Engineer: The target is an Lsr2 family protein from Microbacteriaceae: MAKKTTTQLVDDLDGTVLDEDGTTVSFSVDGTDYEIDLGAEHADELREAFAPYIAAGRKADRGRRGPAPRPLSKAATSGDAAERSEARDWLRDDGHKVGVRGRISAELMALFRNR
The starting antibody Fv is: VH: EVQLVQSGAEVKKPGASVKVSCKASGYTIEKKTHYWVRQAPGQGLEWIGEIEKLVSEGNFNEKFKSRATLTVDTSTSTAYLELSSLRSEDTAVYYCARAGRDAYWGQGTLVTVSS VL: DIQMTQSPSSLSASVGDRVTITCKASQNVYSWVAWFQQKPGKAPKGLIRSSSKLESGVPSRFSGSGSGTDFTLTISSLQPEDFATYYCQQNFNDTDTFGQGTKVEIK

This is the structural model for those sequences.
Amino acid sequence: MAKKTTTQLVDDLDGTVLDEDGTTVSFSVDGTDYEIDLGAEHADELREAFAPYIAAGRKADRGRRGPAPRPLSKAATSGDAAERSEARDWLRDDGHKVGVRGRISAELMALFRNR
Amino acid sequence: EVQLVQSGAEVKKPGASVKVSCKASGYTIEKKTHYWVRQAPGQGLEWIGEIEKLVSEGNFNEKFKSRATLTVDTSTSTAYLELSSLRSEDTAVYYCARAGRDAYWGQGTLVTVSS
Amino acid sequence: DIQMTQSPSSLSASVGDRVTITCKASQNVYSWVAWFQQKPGKAPKGLIRSSSKLESGVPSRFSGSGSGTDFTLTISSLQPEDFATYYCQQNFNDTDTFGQGTKVEIK
């Protein structure tokens, strides 16, 4: 029996393997920015947890906003996240220091894809 | 196959600089991470720093950061360590090594610092 | 800096014995620990990378395990050629660190 080893996006709260419904959610607390990989249910829970504070709060000054957001396909995001997870393991094993999350440089991704 | 061949032994006076070369063969030098390690007589291994040309970053042990320079010359497939302001405690065998699949080490370069 | 503490500092064992060397990291390094063998007068040689992956040409009597902070190198049946000093190395963060080494003597 041939064994195929794959790496997949993992929910950061519970370690559940995520497929097409995985997403990376960004949030900030007291000026510190965070990113977290979540399944759809946990992402909804996060948004619901913020909802009462958003409703009671006031919007901050727009002068600090980044570039205008562009829509992202959820299917493309899931595929990219699975590839990034596999690339991290492979790149680390090849002696490259990539983070446990986040983006991987185009140069390092090219090494992985051309392996 | 893969080889790392280092330059020959050096005798230096305190205050001088030394530049050790590490010629790589059997692979594309800029696609791998290289690090440098030294070993004083009768002592363990001490990491000096690393460089990965592809992402243009070097990382250094704080102890050496002000005196050590790491470079990679892709045209000659050679990595270099330069250590300045030498002291007698810098007397050691200096090794280059390639990280990843598989780890490879140069034969070592004895640098003796004495009056 | 992440400290790597090896245990024991030295040991003496007979041919055929099972030898275990441990390495403890001062913080989580996930699986990013390598093991090296060094014989007197020679450059170190890679044995294990990524905690448990055997380097090419290394005899199968060598194995590695662990994740997080606790790592182990095992030699299942010690051979005369295994007389050497062994080092663990973490390569998780921007500053690699080596353990202090474990000298293995064959009796």

Analyst: All structures and binding changes discussed here come from computational prediction, not laboratory measurement.

Engineer: Numbering sequentially along the heavy chain (HC) and light chain (LC), what does LC Tyr30→Asn in CDR-L1 do?

Analyst: It scores level with the starting design, which remains the incumbent. The tyrosine rests against target Val100, while asparagine makes no lasting contact. LC Trp32 picks up Val100, which may make up for the missing ring.

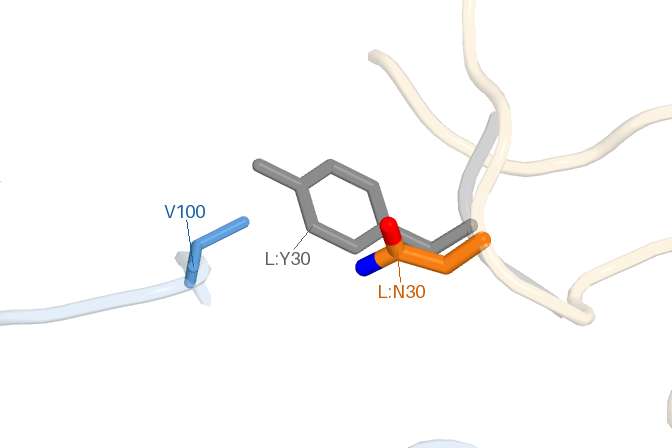
LC Tyr30→Asn beside target Val100, with the old side chain gray, the new one orange and target residues blue. Dashes in these pictures mark polar contacts in a single prediction; the text follows the consensus of the predictions, so the two can differ.

Engineer: What about LC Lys53→Leu in CDR-L2 with LC Asn91→Phe in CDR-L3?

Analyst: That candidate is a poorer predicted binder. Leucine cannot keep the lysine's salt bridge to target Asp93, and position 91 loses its backbone hydrogen bond to target Arg92. LC Trp32 gains contact with target Asp89, but trading two polar links for loosely placed hydrophobic groups probably costs more.

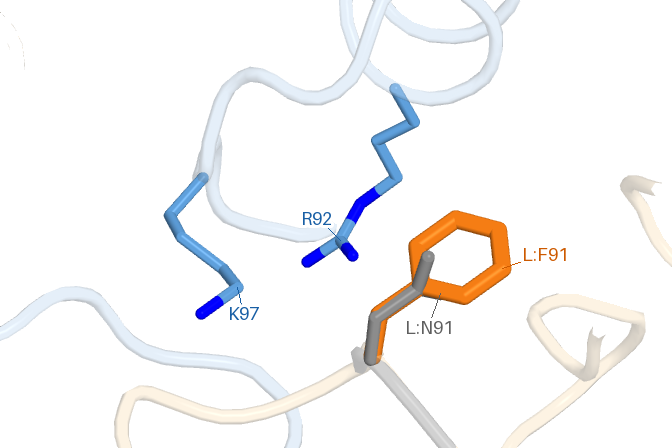
LC Asn91→Phe near target Arg92 and Lys97, with the old binder laid onto the new pose.

Engineer: And HC Gly100→Ala in CDR-H3 with LC Asp94→Glu in CDR-L3?

Analyst: Predicted binding is essentially unchanged, so the incumbent stays. Before and after, HC position 100 only grazes target Asp93, Asp94 and Gly95, and LC position 94 only grazes target Lys97. HC Arg101 loses some packing against the two target aspartates, at no evident cost.

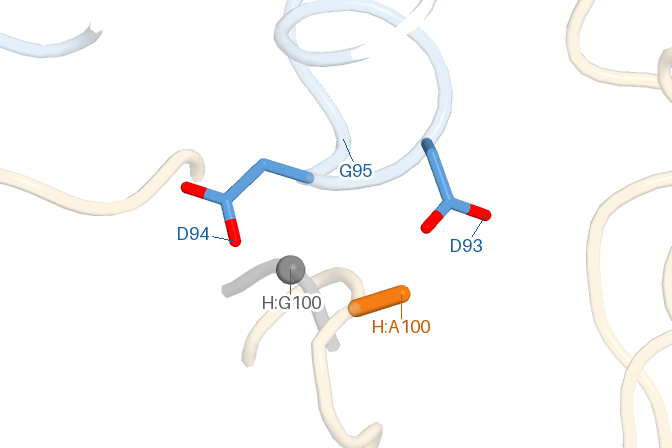
HC Gly100→Ala beside target Asp93, Asp94 and Gly95.

Engineer: How does HC Lys31→Arg in CDR-H1 fare with LC Asn93→Ser in CDR-L3?

Analyst: The pair is predicted to strengthen binding and becomes the incumbent. Arginine lies against target Leu111 as lysine did, and serine keeps the backbone hydrogen bond to target Lys97. LC Phe92 adds packing on target Arg92, which may help, but neither swap can be singled out.

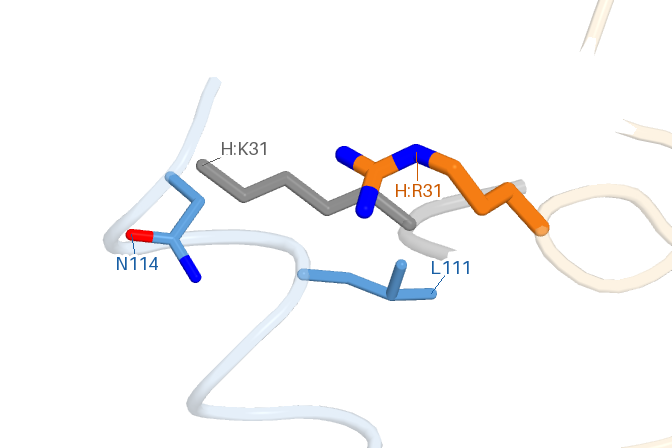
HC Lys31→Arg near target Leu111 and Asn114.

Engineer: What happens with HC Gly100→Ser and HC Arg101→Trp, both in CDR-H3?

Analyst: This candidate scores far below the incumbent. Arg101 forms salt bridges with target Asp93 and Asp94, packs against target Trp90 and hydrogen-bonds to its backbone. The new complex is too uncertain to read contacts from. Losing a positive charge at this acidic helix is a plausible cause, though the serine may contribute.

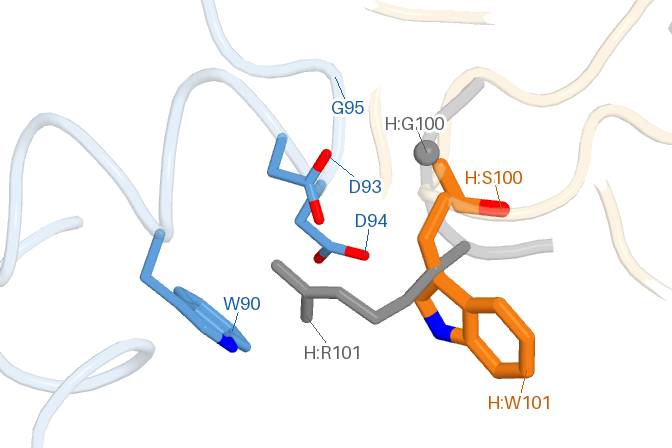
HC Arg101→Trp and HC Gly100→Ser with target Trp90, Asp93, Asp94 and Gly95.

Engineer: What about HC Thr33→His alone, in CDR-H1?

Analyst: It gives a better predicted binder, and the histidine is carried forward. Threonine hydrogen-bonds to the backbone of target Gly95, whereas histidine packs against both Gly95 and His96. HC Ala99 also gains packing on Gly95 and HC Glu52 on target Leu108, though LC Phe92 loses its packing on target Arg92. Covering this loop with a ring seems worth more than the hydrogen bond.

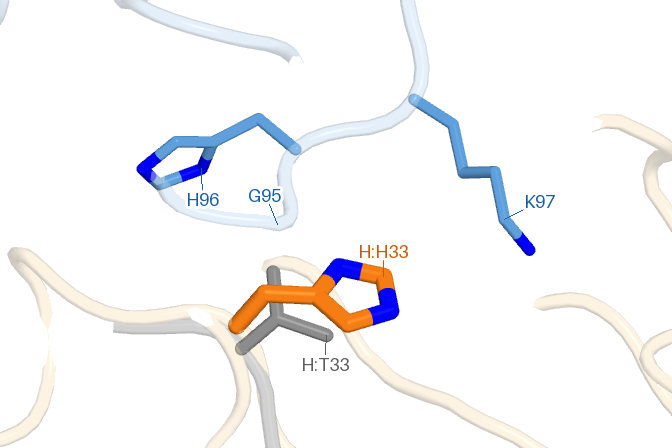
HC Thr33→His beside target Gly95, His96 and Lys97.

Engineer: Next is LC Lys53→Gly with LC Ser93→Arg.

Analyst: The candidate is predicted to bind more weakly. Arginine keeps the backbone bond to target Lys97, but glycine gives up the salt bridge to target Asp93. The pose shifts, LC Ser50 loses its hydrogen bond to Asp93, and HC Arg101 rearranges its bonds. Both candidates lacking LC Lys53 fall back, suggesting its charge matters, although each carries a second swap.

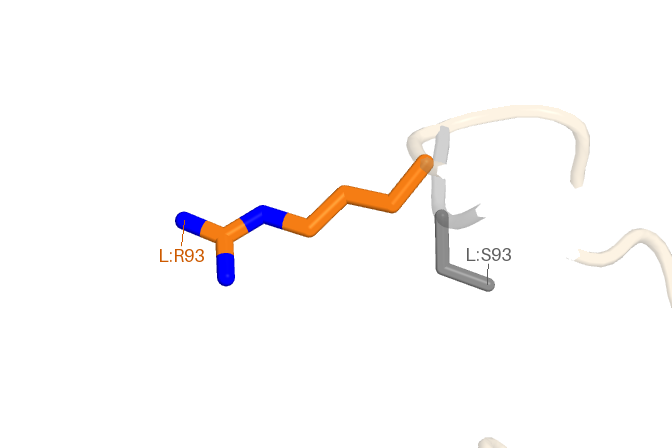
LC Ser93→Arg, with the old binder laid onto the new pose and no target residue close enough to draw.

Engineer: And HC Glu52→Leu in CDR-H2 with LC Thr95→Val in CDR-L3?

Analyst: Together they are predicted to weaken binding greatly. Leucine still touches target His96 but loses the glutamate's hydrogen bond to it, along with the packing on target Leu108. LC position 95 has no consistent target contact in either form, so suspicion falls on the HC swap.

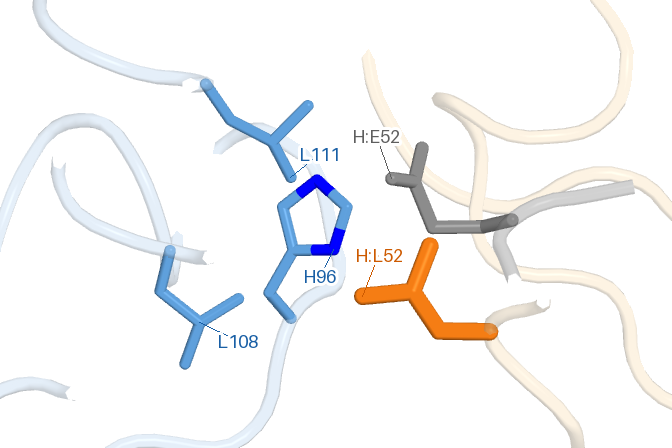
HC Glu52→Leu with target His96, Leu108 and Leu111.

Engineer: How about HC Lys32→His in CDR-H1 with LC Asn91→Ser?

Analyst: It scores below the incumbent. Histidine, shorter and mostly neutral, loses the lysine's salt bridge to target Asp94. The pose moves, and both LC position 91 and LC Phe92 lose their backbone bonds to target Arg92. Either swap could be responsible.

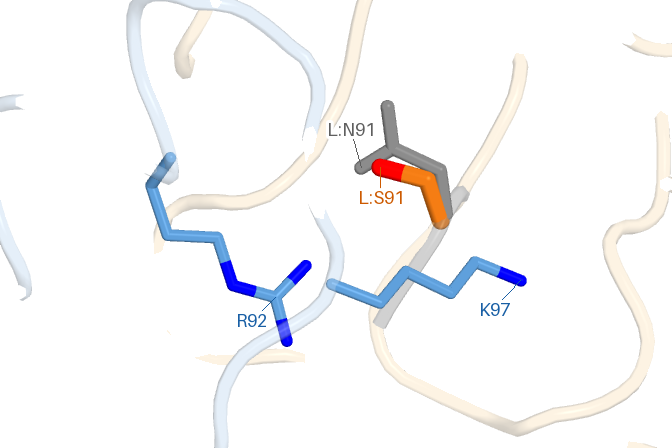
LC Asn91→Ser near target Arg92 and Lys97, with the old binder laid onto the new pose.

Engineer: What does HC Gly100→Pro do by itself?

Analyst: It makes a much poorer predicted binder. Proline packs on target Asp94, which glycine only brushes, but the pose shifts and HC Arg101 loses its hold on target Trp90 and its packing on target Asp93. Since alanine is tolerated here, proline's constrained backbone probably misplaces the neighbouring arginine.

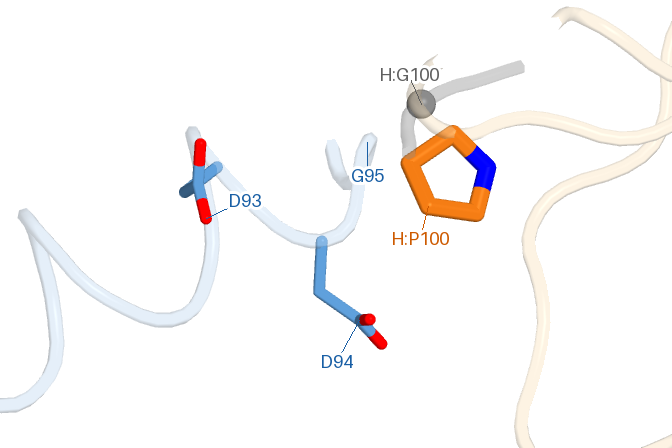
HC Gly100→Pro near target Asp93, Asp94 and Gly95, with the old binder laid onto the new pose.

Engineer: And HC Glu52→Leu without the LC swap?

Analyst: Again the candidate is predicted to bind far more weakly, so this swap suffices for a large drop. The hydrogen bond to target His96 and the contact with target Leu108 both disappear. That histidine appears to need a polar partner, which leucine cannot be.

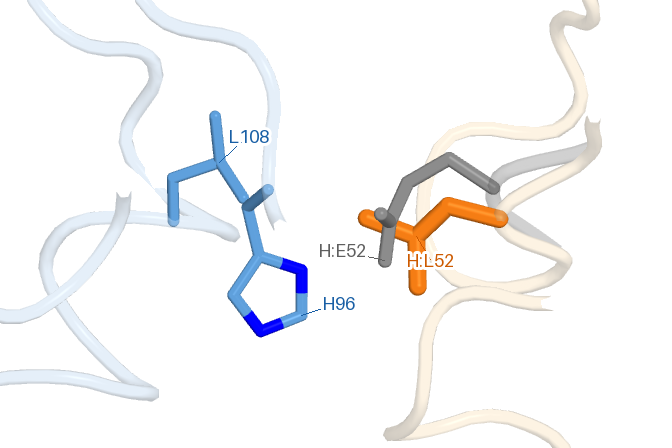
HC Glu52→Leu near target His96 and Leu108, with the old binder laid onto the new pose.

Engineer: What about HC Arg31→Met with HC Leu54→Ser in CDR-H2?

Analyst: That scores far below the incumbent. Methionine keeps the packing on target Leu111 but lacks a hydrogen bond that arginine makes, in this comparison, to the backbone of target Asn114. Leu54 lies against target Glu107 and Leu111, while serine scarcely reaches Glu107. Lost hydrophobic cover on this helix is a likely cause, though the swaps are not separated.

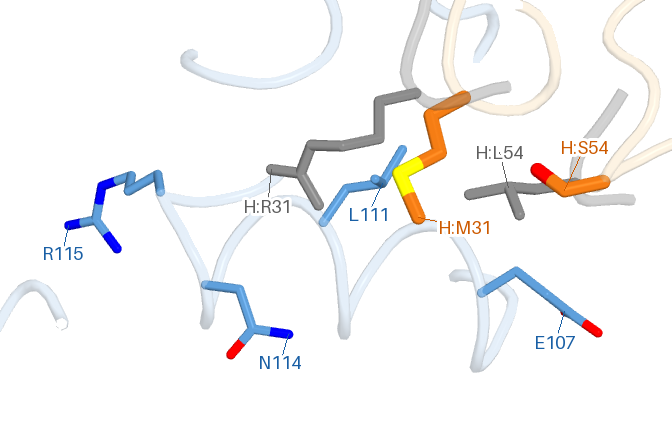
HC Arg31→Met and HC Leu54→Ser with target Glu107, Leu111, Asn114 and Arg115.

Engineer: And HC Leu54→Ile with LC Trp32→Phe in CDR-L1?

Analyst: It is about as good a predicted binder as the incumbent, which stays. Isoleucine keeps both helix contacts. Phenylalanine still packs on target Arg92 and takes over target Val100 from LC Phe92, while LC Ser50 loses its bond to target Asp93. Retaining hydrophobic bulk and an aromatic ring seems sufficient.

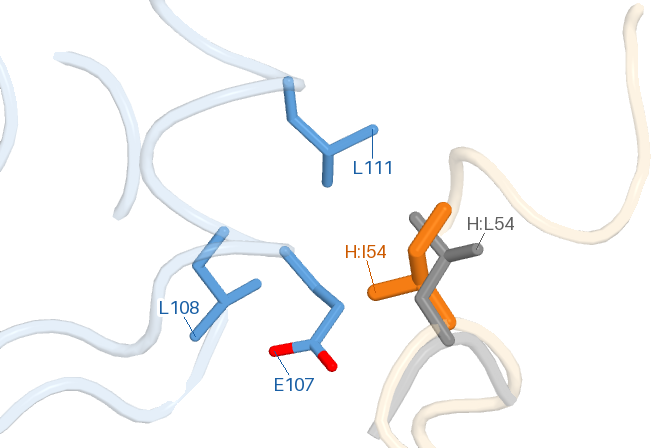
HC Leu54→Ile with target Glu107, Leu108 and Leu111.

Engineer: How does HC Lys32→Met fare with LC Tyr30→Phe?

Analyst: The pair is predicted to weaken binding sharply. Phenylalanine preserves the contact with target Val100, but uncharged methionine forfeits the salt bridge to target Asp94. HC Arg101 also loses a backbone bond to Asp94, and HC His33 moves from target Gly95 to Lys97. Since LC position 30 tolerates even asparagine, the missing lysine is the likelier cause.

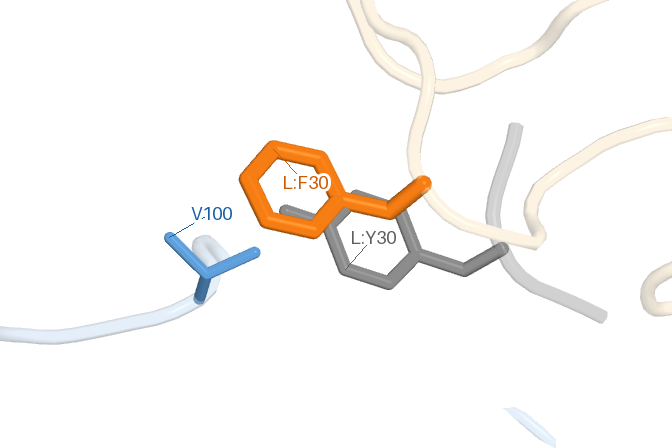
LC Tyr30→Phe beside target Val100.

Engineer: What about HC Glu57→Gln in CDR-H2 with LC Ser31→Lys in CDR-L1?

Analyst: This candidate is predicted to bind more tightly and becomes the incumbent. Where serine has no stable contact, lysine reaches a salt bridge with target Asp89 and a hydrogen bond with target Gln8. LC Trp32 gains packing on Asp89, and LC Phe92 on target Arg92. HC position 57 stays off the target, so the lysine probably drives the gain, though it is not tested alone.

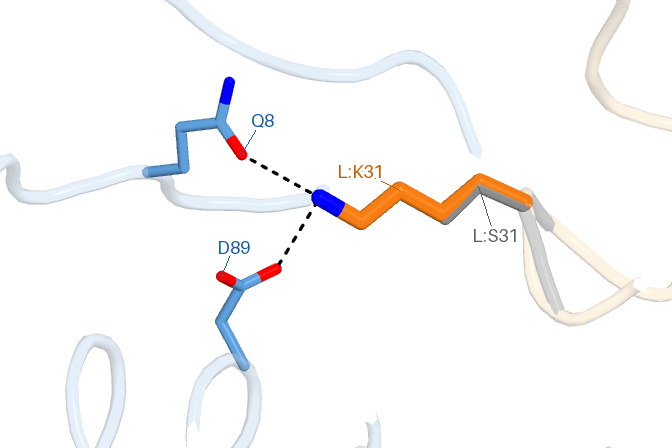
LC Ser31→Lys near target Gln8 and Asp89, with the old binder laid onto the new pose.

Engineer: And a charge reversal, HC Arg31→Glu?

Analyst: It scores on a par with the incumbent, so arginine stays. Both side chains lie against target Leu111, suggesting that their carbon stems matter more than their charge.

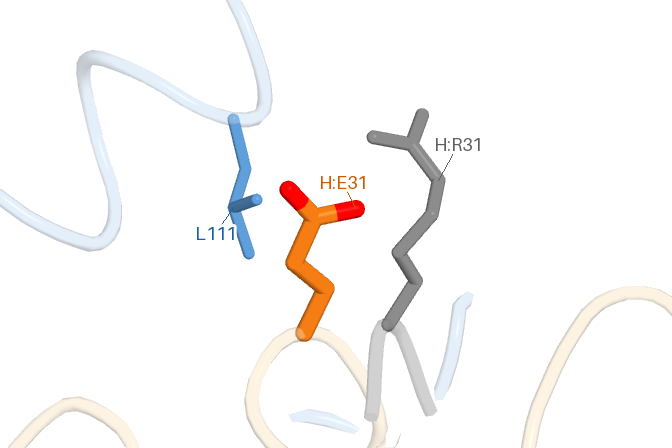
HC Arg31→Glu beside target Leu111.

Engineer: What do LC Ser93→Ala and LC Asp94→Asn do together?

Analyst: They leave predicted binding about the same and are not kept. Position 93 bonds to target Lys97 through its backbone, which alanine can do equally well. LC position 94 only skims that lysine, charged or not.

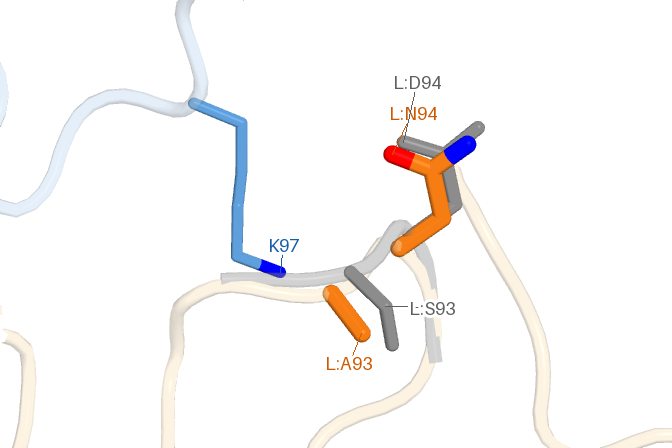
LC Ser93→Ala and LC Asp94→Asn near target Lys97.

Engineer: And LC Lys31→Tyr with LC Phe92→Met in CDR-L3?

Analyst: The result is a poorer predicted binder. Tyrosine loses the links to target Gln8 and Asp89. Methionine keeps the backbone bond to target Arg92 but not the ring's packing on Arg92 and Val100. Both losses may contribute.

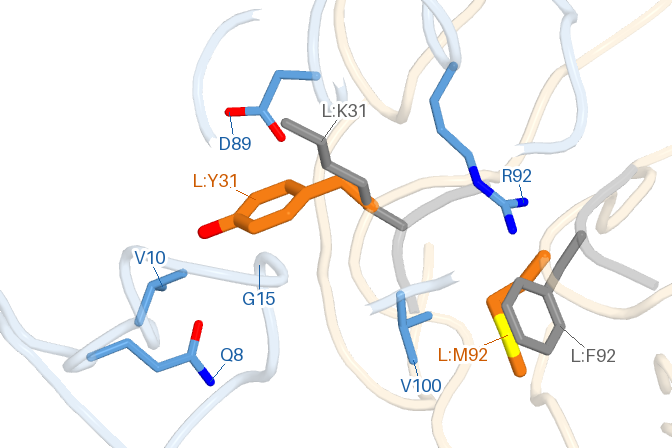
LC Phe92→Met and LC Lys31→Tyr with target Gln8, Val10, Gly15, Asp89, Arg92 and Val100.

Engineer: Which design comes out best overall?

Analyst: The one carrying HC Lys31→Arg, Thr33→His and Glu57→Gln, with LC Ser31→Lys and Asn93→Ser. It scores far above the start, and its predicted interface is moderately confident.
Its sequence is: VH: EVQLVQSGAEVKKPGASVKVSCKASGYTIERKHHYWVRQAPGQGLEWIGEIEKLVSQGNFNEKFKSRATLTVDTSTSTAYLELSSLRSEDTAVYYCARAGRDAYWGQGTLVTVSS VL: DIQMTQSPSSLSASVGDRVTITCKASQNVYKWVAWFQQKPGKAPKGLIRSSSKLESGVPSRFSGSGSGTDFTLTISSLQPEDFATYYCQQNFSDTDTFGQGTKVEIK

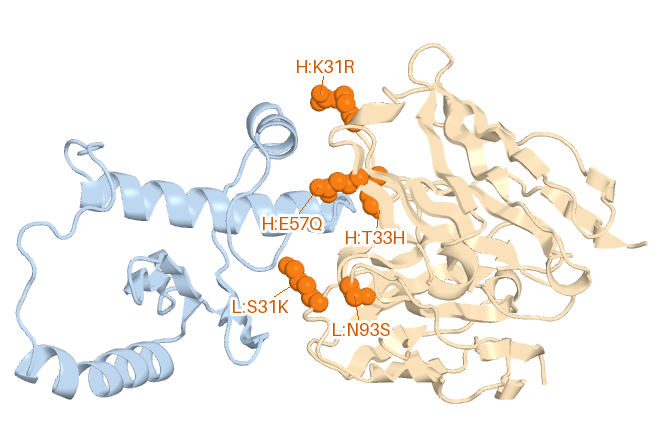
The whole final complex, with the target pale blue, the binder pale orange and side chains that differ from the start as orange spheres.

Engineer: So what does this target want from a binder?

Analyst: The predictions favor positive charges along its acidic helix: LC Lys31 at target Asp89, LC Arg49 and Lys53 at target Asp93, HC Lys32 at target Asp94, and HC Arg101 spanning Asp93 and Asp94. Much of that evidence comes from paired swaps.

On the adjoining loop, they favor HC His33 over target Gly95 and HC Glu52 hydrogen-bonded to target His96. HC Glu50 and LC Asp96 pair with target Lys97, though neither is varied. Hydrophobic bulk at HC position 54 appears to suit target Leu111, as do aromatic rings at LC positions 32 and 92 around target Arg92, with LC Asn91 keeping its backbone bond there.

HC position 31 and LC positions 30, 93 and 94 look more forgiving. The predictions argue against removing those positive charges, putting leucine at HC position 52, shrinking HC Leu54 to serine, or placing proline just before HC Arg101.